Tuning an antibody Fv against ArdA

The surface this antibody covered on ArdA, an antirestriction protein from Bacillota, was a patchwork of helices, loops and a short strand, with many acidic side chains among its nonpolar ones. All structures here were modelled, and every verdict on binding is a prediction drawn from the modelled interface, with nothing measured.

The target, possibly one domain of the protein: MRVRLRNNYDDSYSITVTLPVRPTELYDILDRLGTDNKWDNAYINIEDEYIPEAMREGGFYDDIFKLNILAQRIEELSPSGKAGFTAVLQEHEDFNLDDILLVTYSMDAYPIYPCSSYAELGEIVIENDMIAEVENCPDELTKYLDKEAIGRLAAERSGGIFTGGYYCEVADYEPPDMEISIGKPPRNEFRLLVGNDEKTAQWTTLPLH

The starting Fv: VH: EVQLLESGGDLIQPGGSLRLSCAASGVTFKRRDFSWVRQAPGKGLEWVSIIDYEGAFSYADSVKGRFTISRDNSKNTLYLQMHSLRAEDTAVYYCARHFYYSYMNVWGKGTTVTVSS VL: DIVMTQSPSFLSASVGDRVTITCRASQGKRRRRAWYQQKPGKAPKLLIQALKFLKSGVPSRFSGSGSGTEFTLTISSLQPEDFATYYCQQKYSNRITFGQGTKVEIK

Structure prediction before any mutation:
């Protein structure tokens, strides 16, 4: 995930960073931007292969910490998990950053497998008797079945989509019933980066897994 | 992250009855099939029963006539009513969500049933 | 009635070894087939569905194959976290059958 940050009050200067990064690097970015260690003065553009470009800009402070965790979550997804994540987001353009983060915790609950075409899906369906019409078909006749037609039928029933070389059955996606607690420093930790007279809060990290 | 949670396992005498429950959270319940799968101490997995999203059901021969699977879609809850319990029914009982006919992709943590004098 | 037989029932291997577990059905072809991993004290976990397709989050060292009444799970390079019991599964009509399990121990 590449993130371009600029000062809201000075758009002539920007910093591009590749997330995820260590928390200390986030503090260093704030200092270099001249935002007076207040991320709410920064404008954020996101470039990522797996996240829609229409993802919300601004809001800044909470978004950068959540984005850093999200970048780590995406990096830890398997190739099939990344495909499923993208497939969910393609079907839910109204998701906010919290919704998107929840998706990264859910991909192991959905059928996602290597498959790039309706004909390939039909072959899988035939080999595994995945629809009743095939299960009831005599074995000697199955080689004459129209693989693409069967793949399209199976896709219509499952509502899955092809993305990233995978068939992703995520049409029934529901966010997990979990509370995401994103550990972020209190605003006074930014003062620790600028001065040393306040040490009242600690960085809290979200447990991964 | 528990998405299926079983309850109702207990210590019971032979011939007794128990009702197991499986509460679904964070997963689609309606339009999905569910199974009960049990595992006796130190033994392998044994499928017990399935109920499809339309309410049709099937049982393993070992429990047929003694166990009843049911579902309540309004409560997102699966049930296993067990009667005439025997020592060989002693096991951890898992509920599992199917997707696509046969693959159990979401499992609960299990609930323990012990049938002993 | 369909009987599912796994071989071996027990396997001891070193980290980095190639491991193959075989499952045979007593009858039939083209069965809805899956492989499950179970670690001690945990619920089973789906590894492979539809004969050869890895579930999301499963490492690529796991693979499935098969034809006829026989299908296999292969671990190309055994890792310490692969210590577990593995079960094959098949569904025919509305009845589900598991293999007896293969316990894999790492030495």
């Amino acid at each position: 995930m590449r993130v371009r940050l600029r000062n809201n009050y000075d758009d002539s200067y920007s910093i591009t960073v590749t997330l995820p990064v260590r928390p200390t690097e986030l503090y260093d970015i704030l200092d270099r931007l001249g935002t007076d260690n207040k991320w709410d003065n920064a404008y954020i553009n996101i470039e990522d292969e797996y996240i829609p470009e229409a993802m919300r800009e601004g809001g800044f402070y909470d978004d950068i910490f959540k984005l850093n965790i999200l970048a780590q979550r995406i990096e830890e997804l398997s190739p099939s998990g990344k495909a499923g994540f993208t497939a969910v987001l393609q079907e839910h353009e109204d998701f906010n950053l919290d919704d998107i983060l929840l998706v990264t915790y859910s991909m192991d609950a959905y059928p996602i497998y290597p498959c790039s075409s309706y004909a390939e899906l039909g072959e899988i369906v035939i080999e595994n008797d995945m629809i009743a019409e095939v299960e009831n078909c005599p074995d000697e006749l199955t080689k004459y079945l129209d693989k693409e037609a069967i793949g399209r039928l199976a896709a219509e029933r499952s509502g899955g989509i092809f993305t990233g070389g995978y068939y992703c059955e995520v049409a029934d996606y529901e966010p997990p019933d979990m509370e995401i607690s994103i550990g972020k420093p209190p605003r006074n930790e930014f003062r620790l980066l600028v001065g040393n007279d306040e040490k009242t809060a600690q960085w809290t990290t979200l447990p991964l897994h | 992250e528990v998405q299926l949670l079983e309850s109702g396992g207990d210590l019971i005498q032979p011939g007794g009855s128990l009702r197991l429950s499986c509460a679904a959270s964070g997963v689609t319940f309606k339009r999905r099939d569910f199974s009960w799968v049990r595992q006796a101490p130190g033994k392998g997995l044994e499928w017990v029963s399935i109920i499809d999203y339309e309410g049709a059901f099937s049982y393993a021969d070992s429990v047929k006539g003694r166990f009843t699977i049911s579902r309540d879609n309004s409560k997102n809850t699966l049930y296993l009513q067990m009667h005439s319990l025997r020592a060989e029914d002693t096991a951890v009982y898992y509920c599992a969500r199917h997707f696509y006919y046969s693959y159990m992709n979401v499992w609960g943590k299990g609930t323990t049933v012990t049938v002993s004098s | 009635d369909i009987v599912m037989t796994q071989s071996p029932s027990f396997l001891s291997a070193s980290v980095g070894d190639r491991v193959t577990i075989t499952c045979r059905a007593s009858q039939g072809k083209r069965r809805r087939r899956a492989w499950y991993q179970q670690k001690p004290g945990k619920a089973p976990k789906l590894l492979i569905q539809a004969l050869k397709f890895l579930k999301s989050g499963v490492p690529s060292r796991f693979s499935g194959s098969g034809s006829g009444t026989e299908f296999t799970l292969t671990i190309s390079s055994l890792q310490p976290e692969d210590f577990a019991t593995y079960y094959c599964q098949q569904k025919y009509s509305n009845r589900i059958t598991f293999g007896q399990g293969t316990k894999v121990e790492i030495k």

Numbering runs sequentially along each chain. Antibody residues carry VH or VL, and residues without a prefix belong to ArdA.

1. VL S56R changed a CDR-L2 serine that grazed S78, S80, G81, M107 and D108. The variant was predicted to bind worse than the starting design. It could not be placed on the target with confidence, so any explanation is tentative, but arginine may have been too long for this spot.

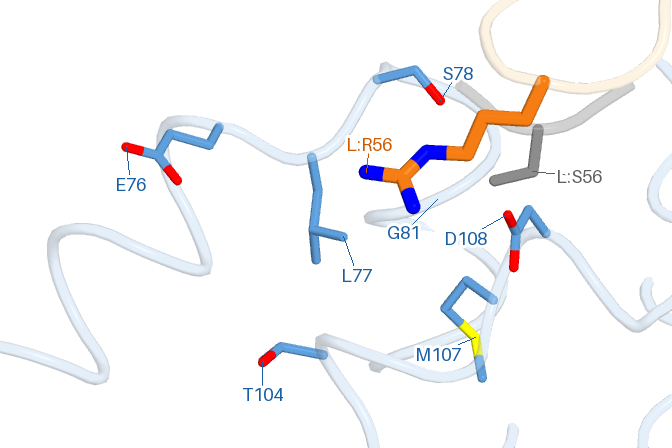
VL S56R near S78, G81 and D108, with the old side chain gray, the new one orange and target residues blue. Dashes in these pictures mark polar contacts in a single prediction; the text goes by what most predictions agree on, which may be fewer bonds.

2. VH Y101P replaced a CDR-H3 tyrosine that lay against M130 and hydrogen-bonded to its backbone. Predicted binding was worse, and no reliable pose emerged. Proline removes the aromatic ring and constrains the backbone, and either could have mattered.

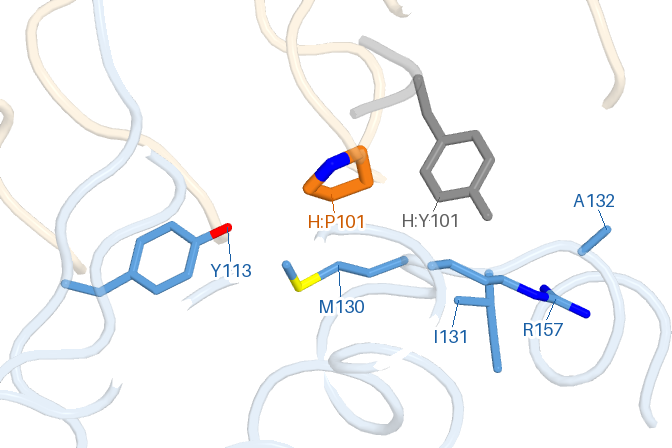
VH Y101P with Y113, M130, I131 and R157.

3. VH Y101F took only the hydroxyl from the same tyrosine at M130. This design was predicted to bind better and became the best so far. The phenylalanine nestled among Y113, L121, V125, M130, A154, S158 and Y167, while VL R30 gained a hydrogen bond to the C137 backbone. Without a polar tip to satisfy, the ring could probably settle into this largely nonpolar pocket.

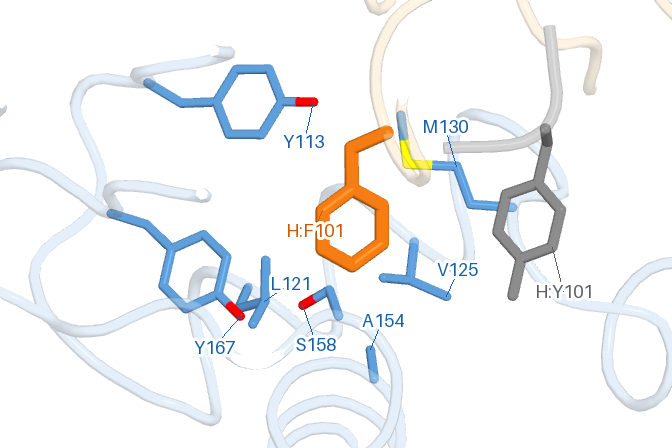
VH Y101F with Y113, L121, V125, M130 and A154, the old binder laid onto the new pose.

4. VH F101V put a small branched side chain in place of the ring that sat among Y113, V125, M130 and their neighbors. The prediction was for far worse binding, with no trustworthy pose. Valine is nonpolar too, but was probably too short to fill the pocket.

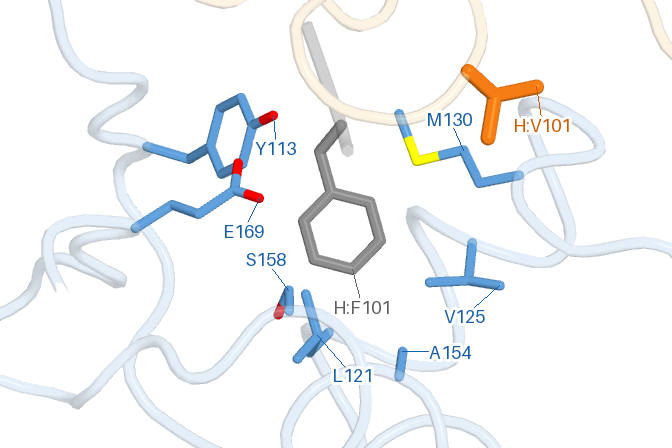
VH F101V with Y113, V125, M130 and A154, the variant laid onto the earlier design's pose.

5. VL F53L altered a CDR-L2 residue resting on Y113, P114 and I124. Predicted binding stayed about the same, and phenylalanine was kept. Leucine reached the same partners, suggesting that this patch did not need an aromatic ring.

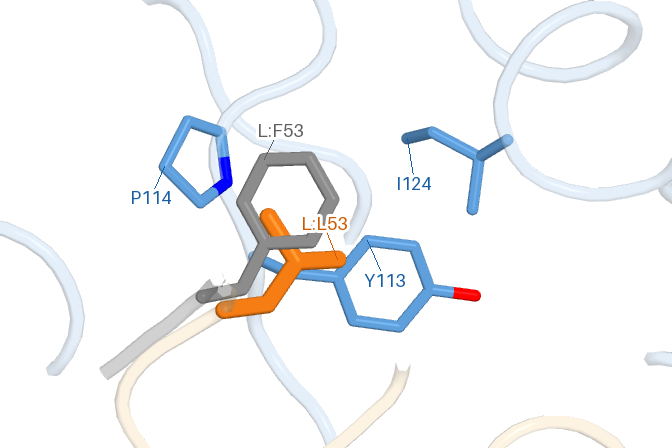
VL F53L with Y113, P114 and I124.

6. VL Y92L swapped out a CDR-L3 tyrosine that leaned on E135. The variant was predicted to bind about as well, and was not adopted. Leucine only brushed D129 and E135, and VL R31 lost its salt bridge to D129. Apparently neither that bridge nor the tyrosine's packing counted for much.

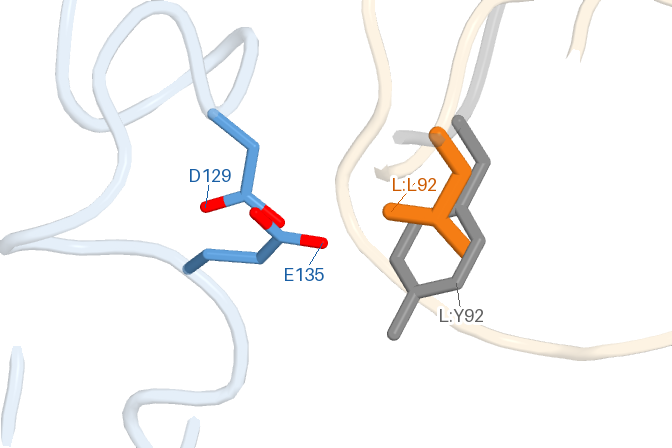
VL Y92L with D129 and E135.

7. VH F99T shrank a CDR-H3 residue that spread over A109, Y110 and P111. Binding was predicted to be better, so threonine joined VH F101 in the best design so far. It kept only the P111 contact, and VH F101 lost its packing on Y167. These contacts do not explain the gain, though a small polar residue may have fitted more easily beside the target.

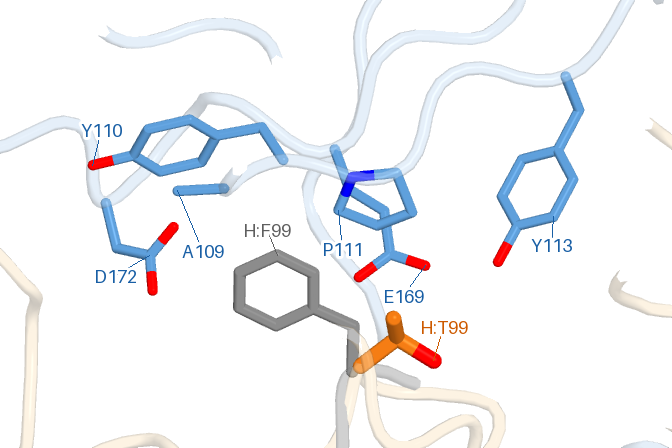
VH F99T with A109, Y110, P111 and E169.

8. VL R30E reversed the charge of a CDR-L1 arginine that formed salt bridges with D129 and D139, packed against E127 and D129, and hydrogen-bonded to the I126 and C137 backbones. The variant was predicted to bind worse. Glutamate held no lasting contact with the target. VL R31 began packing on D129, but VH F101 lost touch with E169, and VL R32 lost a backbone hydrogen bond to N128. The acidic patch probably repelled the new negative charge.

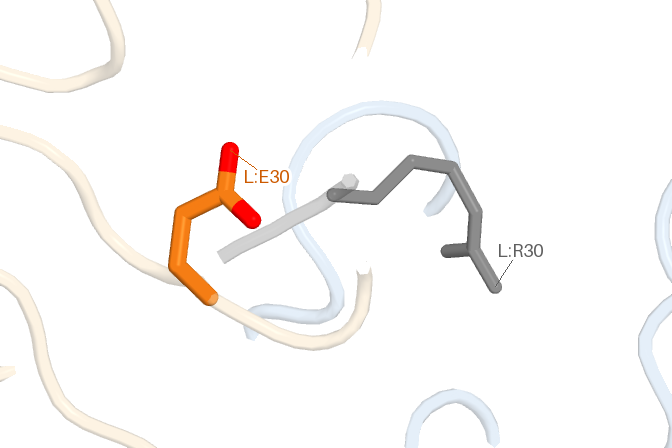
VL R30E, the old binder laid onto the new pose, with no target residue close enough to be drawn.

9. VH Y100F removed the hydroxyl from a CDR-H3 tyrosine that lay against R157 and S158 and hydrogen-bonded to E169 through its own backbone. Predicted binding hardly moved, and tyrosine stayed. Phenylalanine preserved all these contacts, so the hydroxyl seemed dispensable.

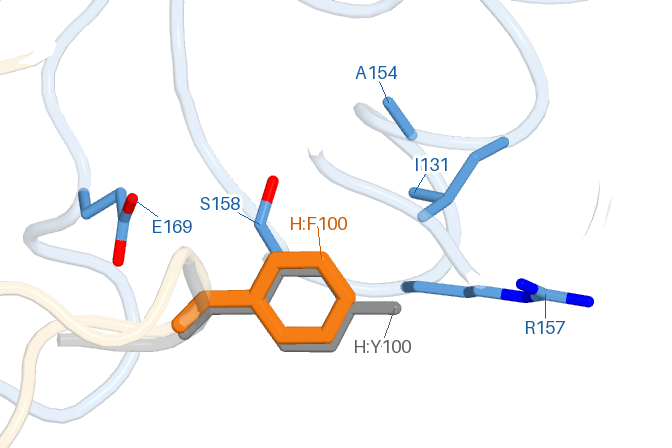
VH Y100F with R157, S158 and E169.

10. VH T99I exchanged the threonine on P111 for a larger, wholly nonpolar side chain. This one was predicted to bind far worse. Isoleucine still touched P111, and VL F53 picked up Y113, but the VH R32 salt bridge and VH Y100 backbone bond to E169 both disappeared, as did VH F101's contact with A154. Since phenylalanine had also trailed threonine, nonpolar bulk here may have disturbed how the loop sat.

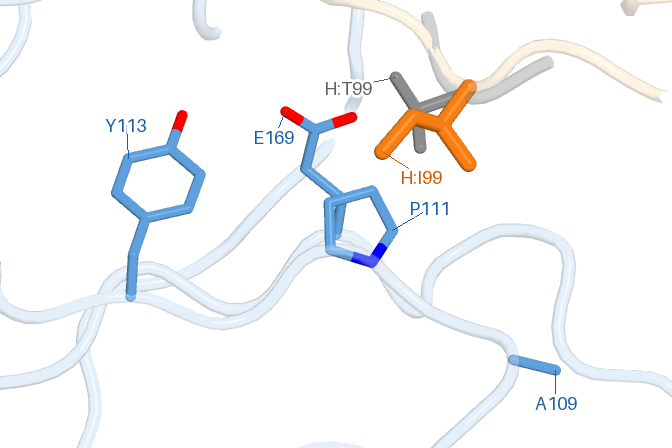
VH T99I with A109, P111, Y113 and E169.

11. VL A50Y enlarged a CDR-L2 alanine that made only glancing contact with I124, N128 and M130. Predicted binding was far worse. The tyrosine packed on Y113 and M130, and VH V2 and VL F53 gained contacts with A109 and Y113, respectively. However, VH F101 lost Y113 and V125, and VL Q49 lost Y113. The new ring likely competed with VH F101 for the same pocket.

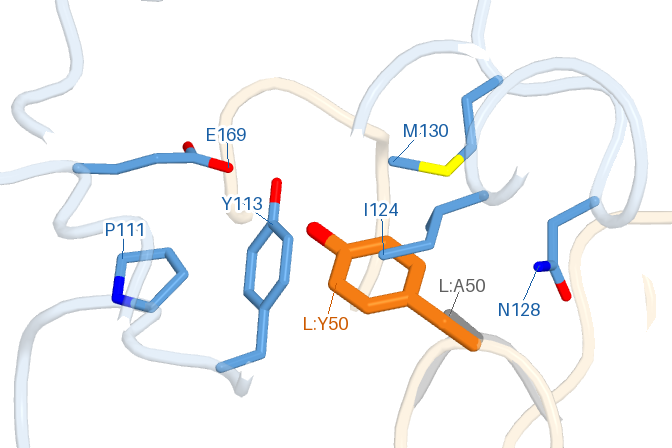
VL A50Y with Y113, I124, N128 and M130.

12. VL Y92N revisited the tyrosine on E135, which by now also hydrogen-bonded to N136. The variant came out about level in predicted binding and was set aside. Asparagine only skimmed E135. VL S93 gained a hydrogen bond to E135, VL R30 traded I126 and E127 for the V134 backbone, and VL R31 lost its bridge to D129. The gains and losses may have roughly cancelled.

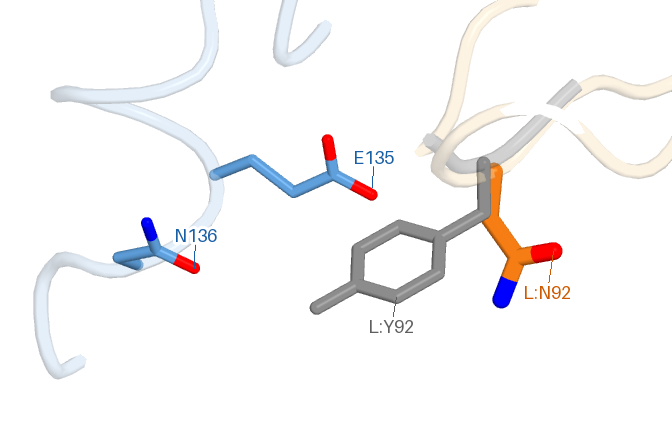
VL Y92N with E135 and N136.

13. VL R31H replaced a CDR-L1 arginine that formed a salt bridge with D129. Binding was predicted to be much the same, and arginine was retained. Histidine made only light contact with N128 and D129, while VL R30 gained a bond to the V134 backbone. The bridge was perhaps redundant, since VL R30 also paired with D129.

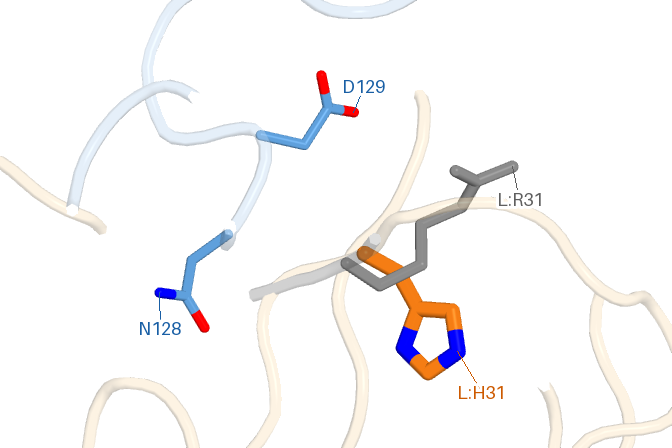
VL R31H with N128 and D129.

14. VH T28N changed a CDR-H1 threonine that packed on D172 and hydrogen-bonded to its backbone. Predicted binding was essentially unchanged, so threonine remained. Asparagine lay against D172 and E174, its own backbone bonding to E174, and VH V2 reached A109. One polar arrangement seemed to serve as well as the other.

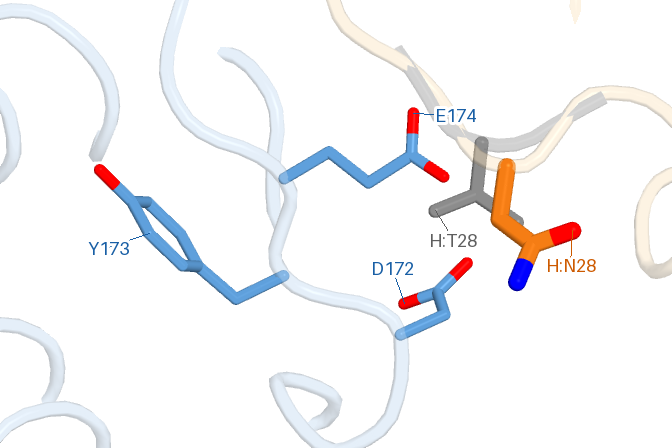
VH T28N with D172, Y173 and E174.

15. VH F101N placed a small amide where the ring touched Y113, V125, M130, A154 and E169. The variant was predicted to bind far worse, and its pose was uncertain. Asparagine offered neither the size nor the nonpolar surface that this pocket appeared to favor.

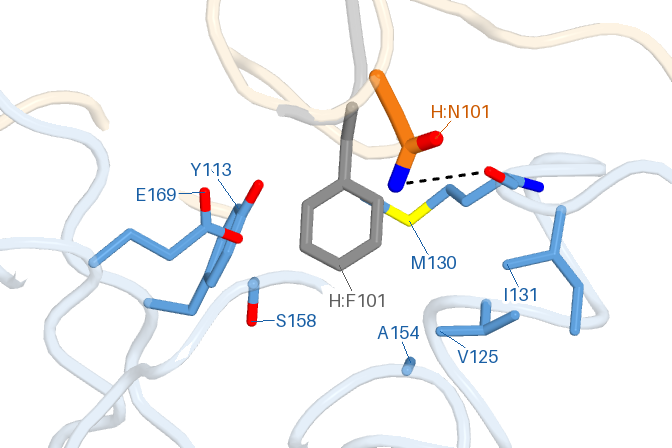
VH F101N with Y113, V125, M130 and A154.

16. VL F53V trimmed the phenylalanine then resting on P114 and I124. There was little difference in predicted binding, and the substitution was not carried forward. Valine packed on Y113 and P114. As with leucine, a smaller nonpolar group appeared sufficient.

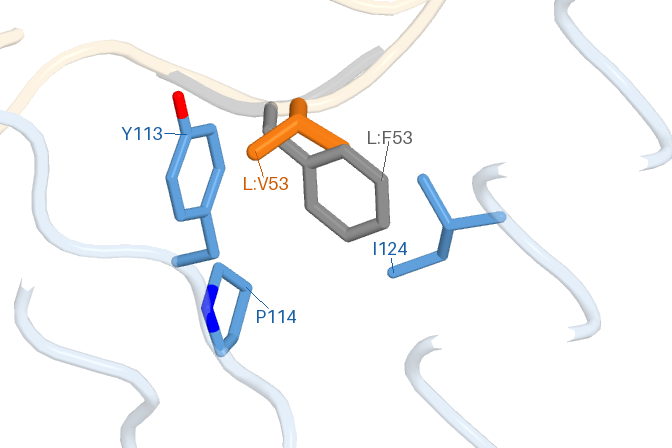
VL F53V with Y113, P114 and I124.

17. VL Y92R put a positive charge in place of the tyrosine that packed on E135 and hydrogen-bonded to N136. The design was predicted to bind better, and the substitution was kept. Arginine lay along E135 and hydrogen-bonded to its backbone. VL R30 shifted from I126 and E127 to the V134 and E135 backbones, VL A50 packed on N128, and VH F101 lost contact with E169. Arginine's reach and charge probably suited this acidic stretch, where leucine and asparagine had made no difference, although it formed no salt bridge.

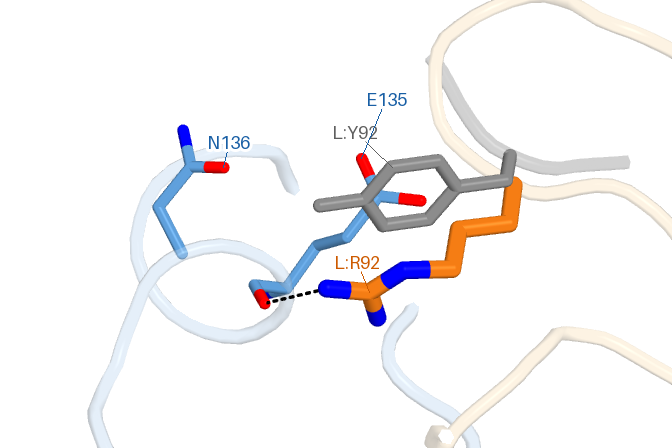
VL Y92R with E135 and N136.

The best design overall carried VH Y101F, VH F99T and VL Y92R. It was predicted to bind far better than the start, with moderate confidence in its modelled interface.

Its sequence: VH: EVQLLESGGDLIQPGGSLRLSCAASGVTFKRRDFSWVRQAPGKGLEWVSIIDYEGAFSYADSVKGRFTISRDNSKNTLYLQMHSLRAEDTAVYYCARHTYFSYMNVWGKGTTVTVSS VL: DIVMTQSPSFLSASVGDRVTITCRASQGKRRRRAWYQQKPGKAPKLLIQALKFLKSGVPSRFSGSGSGTEFTLTISSLQPEDFATYYCQQKRSNRITFGQGTKVEIK

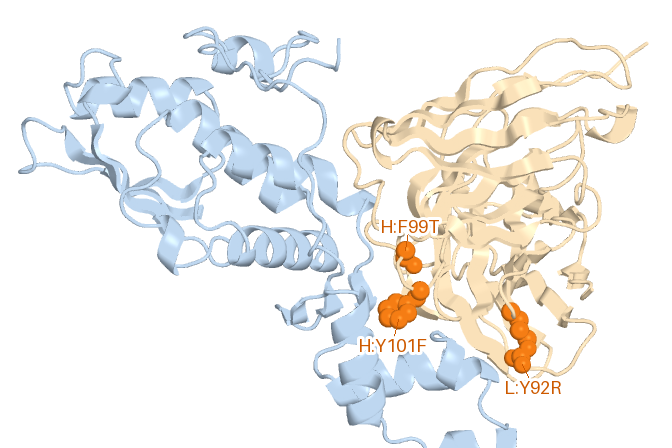
The final complex, with the target pale blue, the binder pale orange and side chains that differ from the start as orange spheres.

The predictions favor an interface built on a nonpolar pocket and an acidic patch. The pocket lined by Y113, V125, M130 and A154 is best served by phenylalanine at VH 101, supported by a small polar threonine at VH 99 against P111. The patch around D129, E135 and D139 favors arginine at VL 30 and VL 92. VH R32 also paired with E169 and D172, though it was never varied. There is latitude at VL 53 among the nonpolar residues tried, at VH 100 between tyrosine and phenylalanine, and at VH 28 and VL 31. The predictions argue against small or polar residues at VH 101, nonpolar bulk at VH 99, a negative charge at VL 30, and large side chains at VL 50 or, less certainly, VL 56.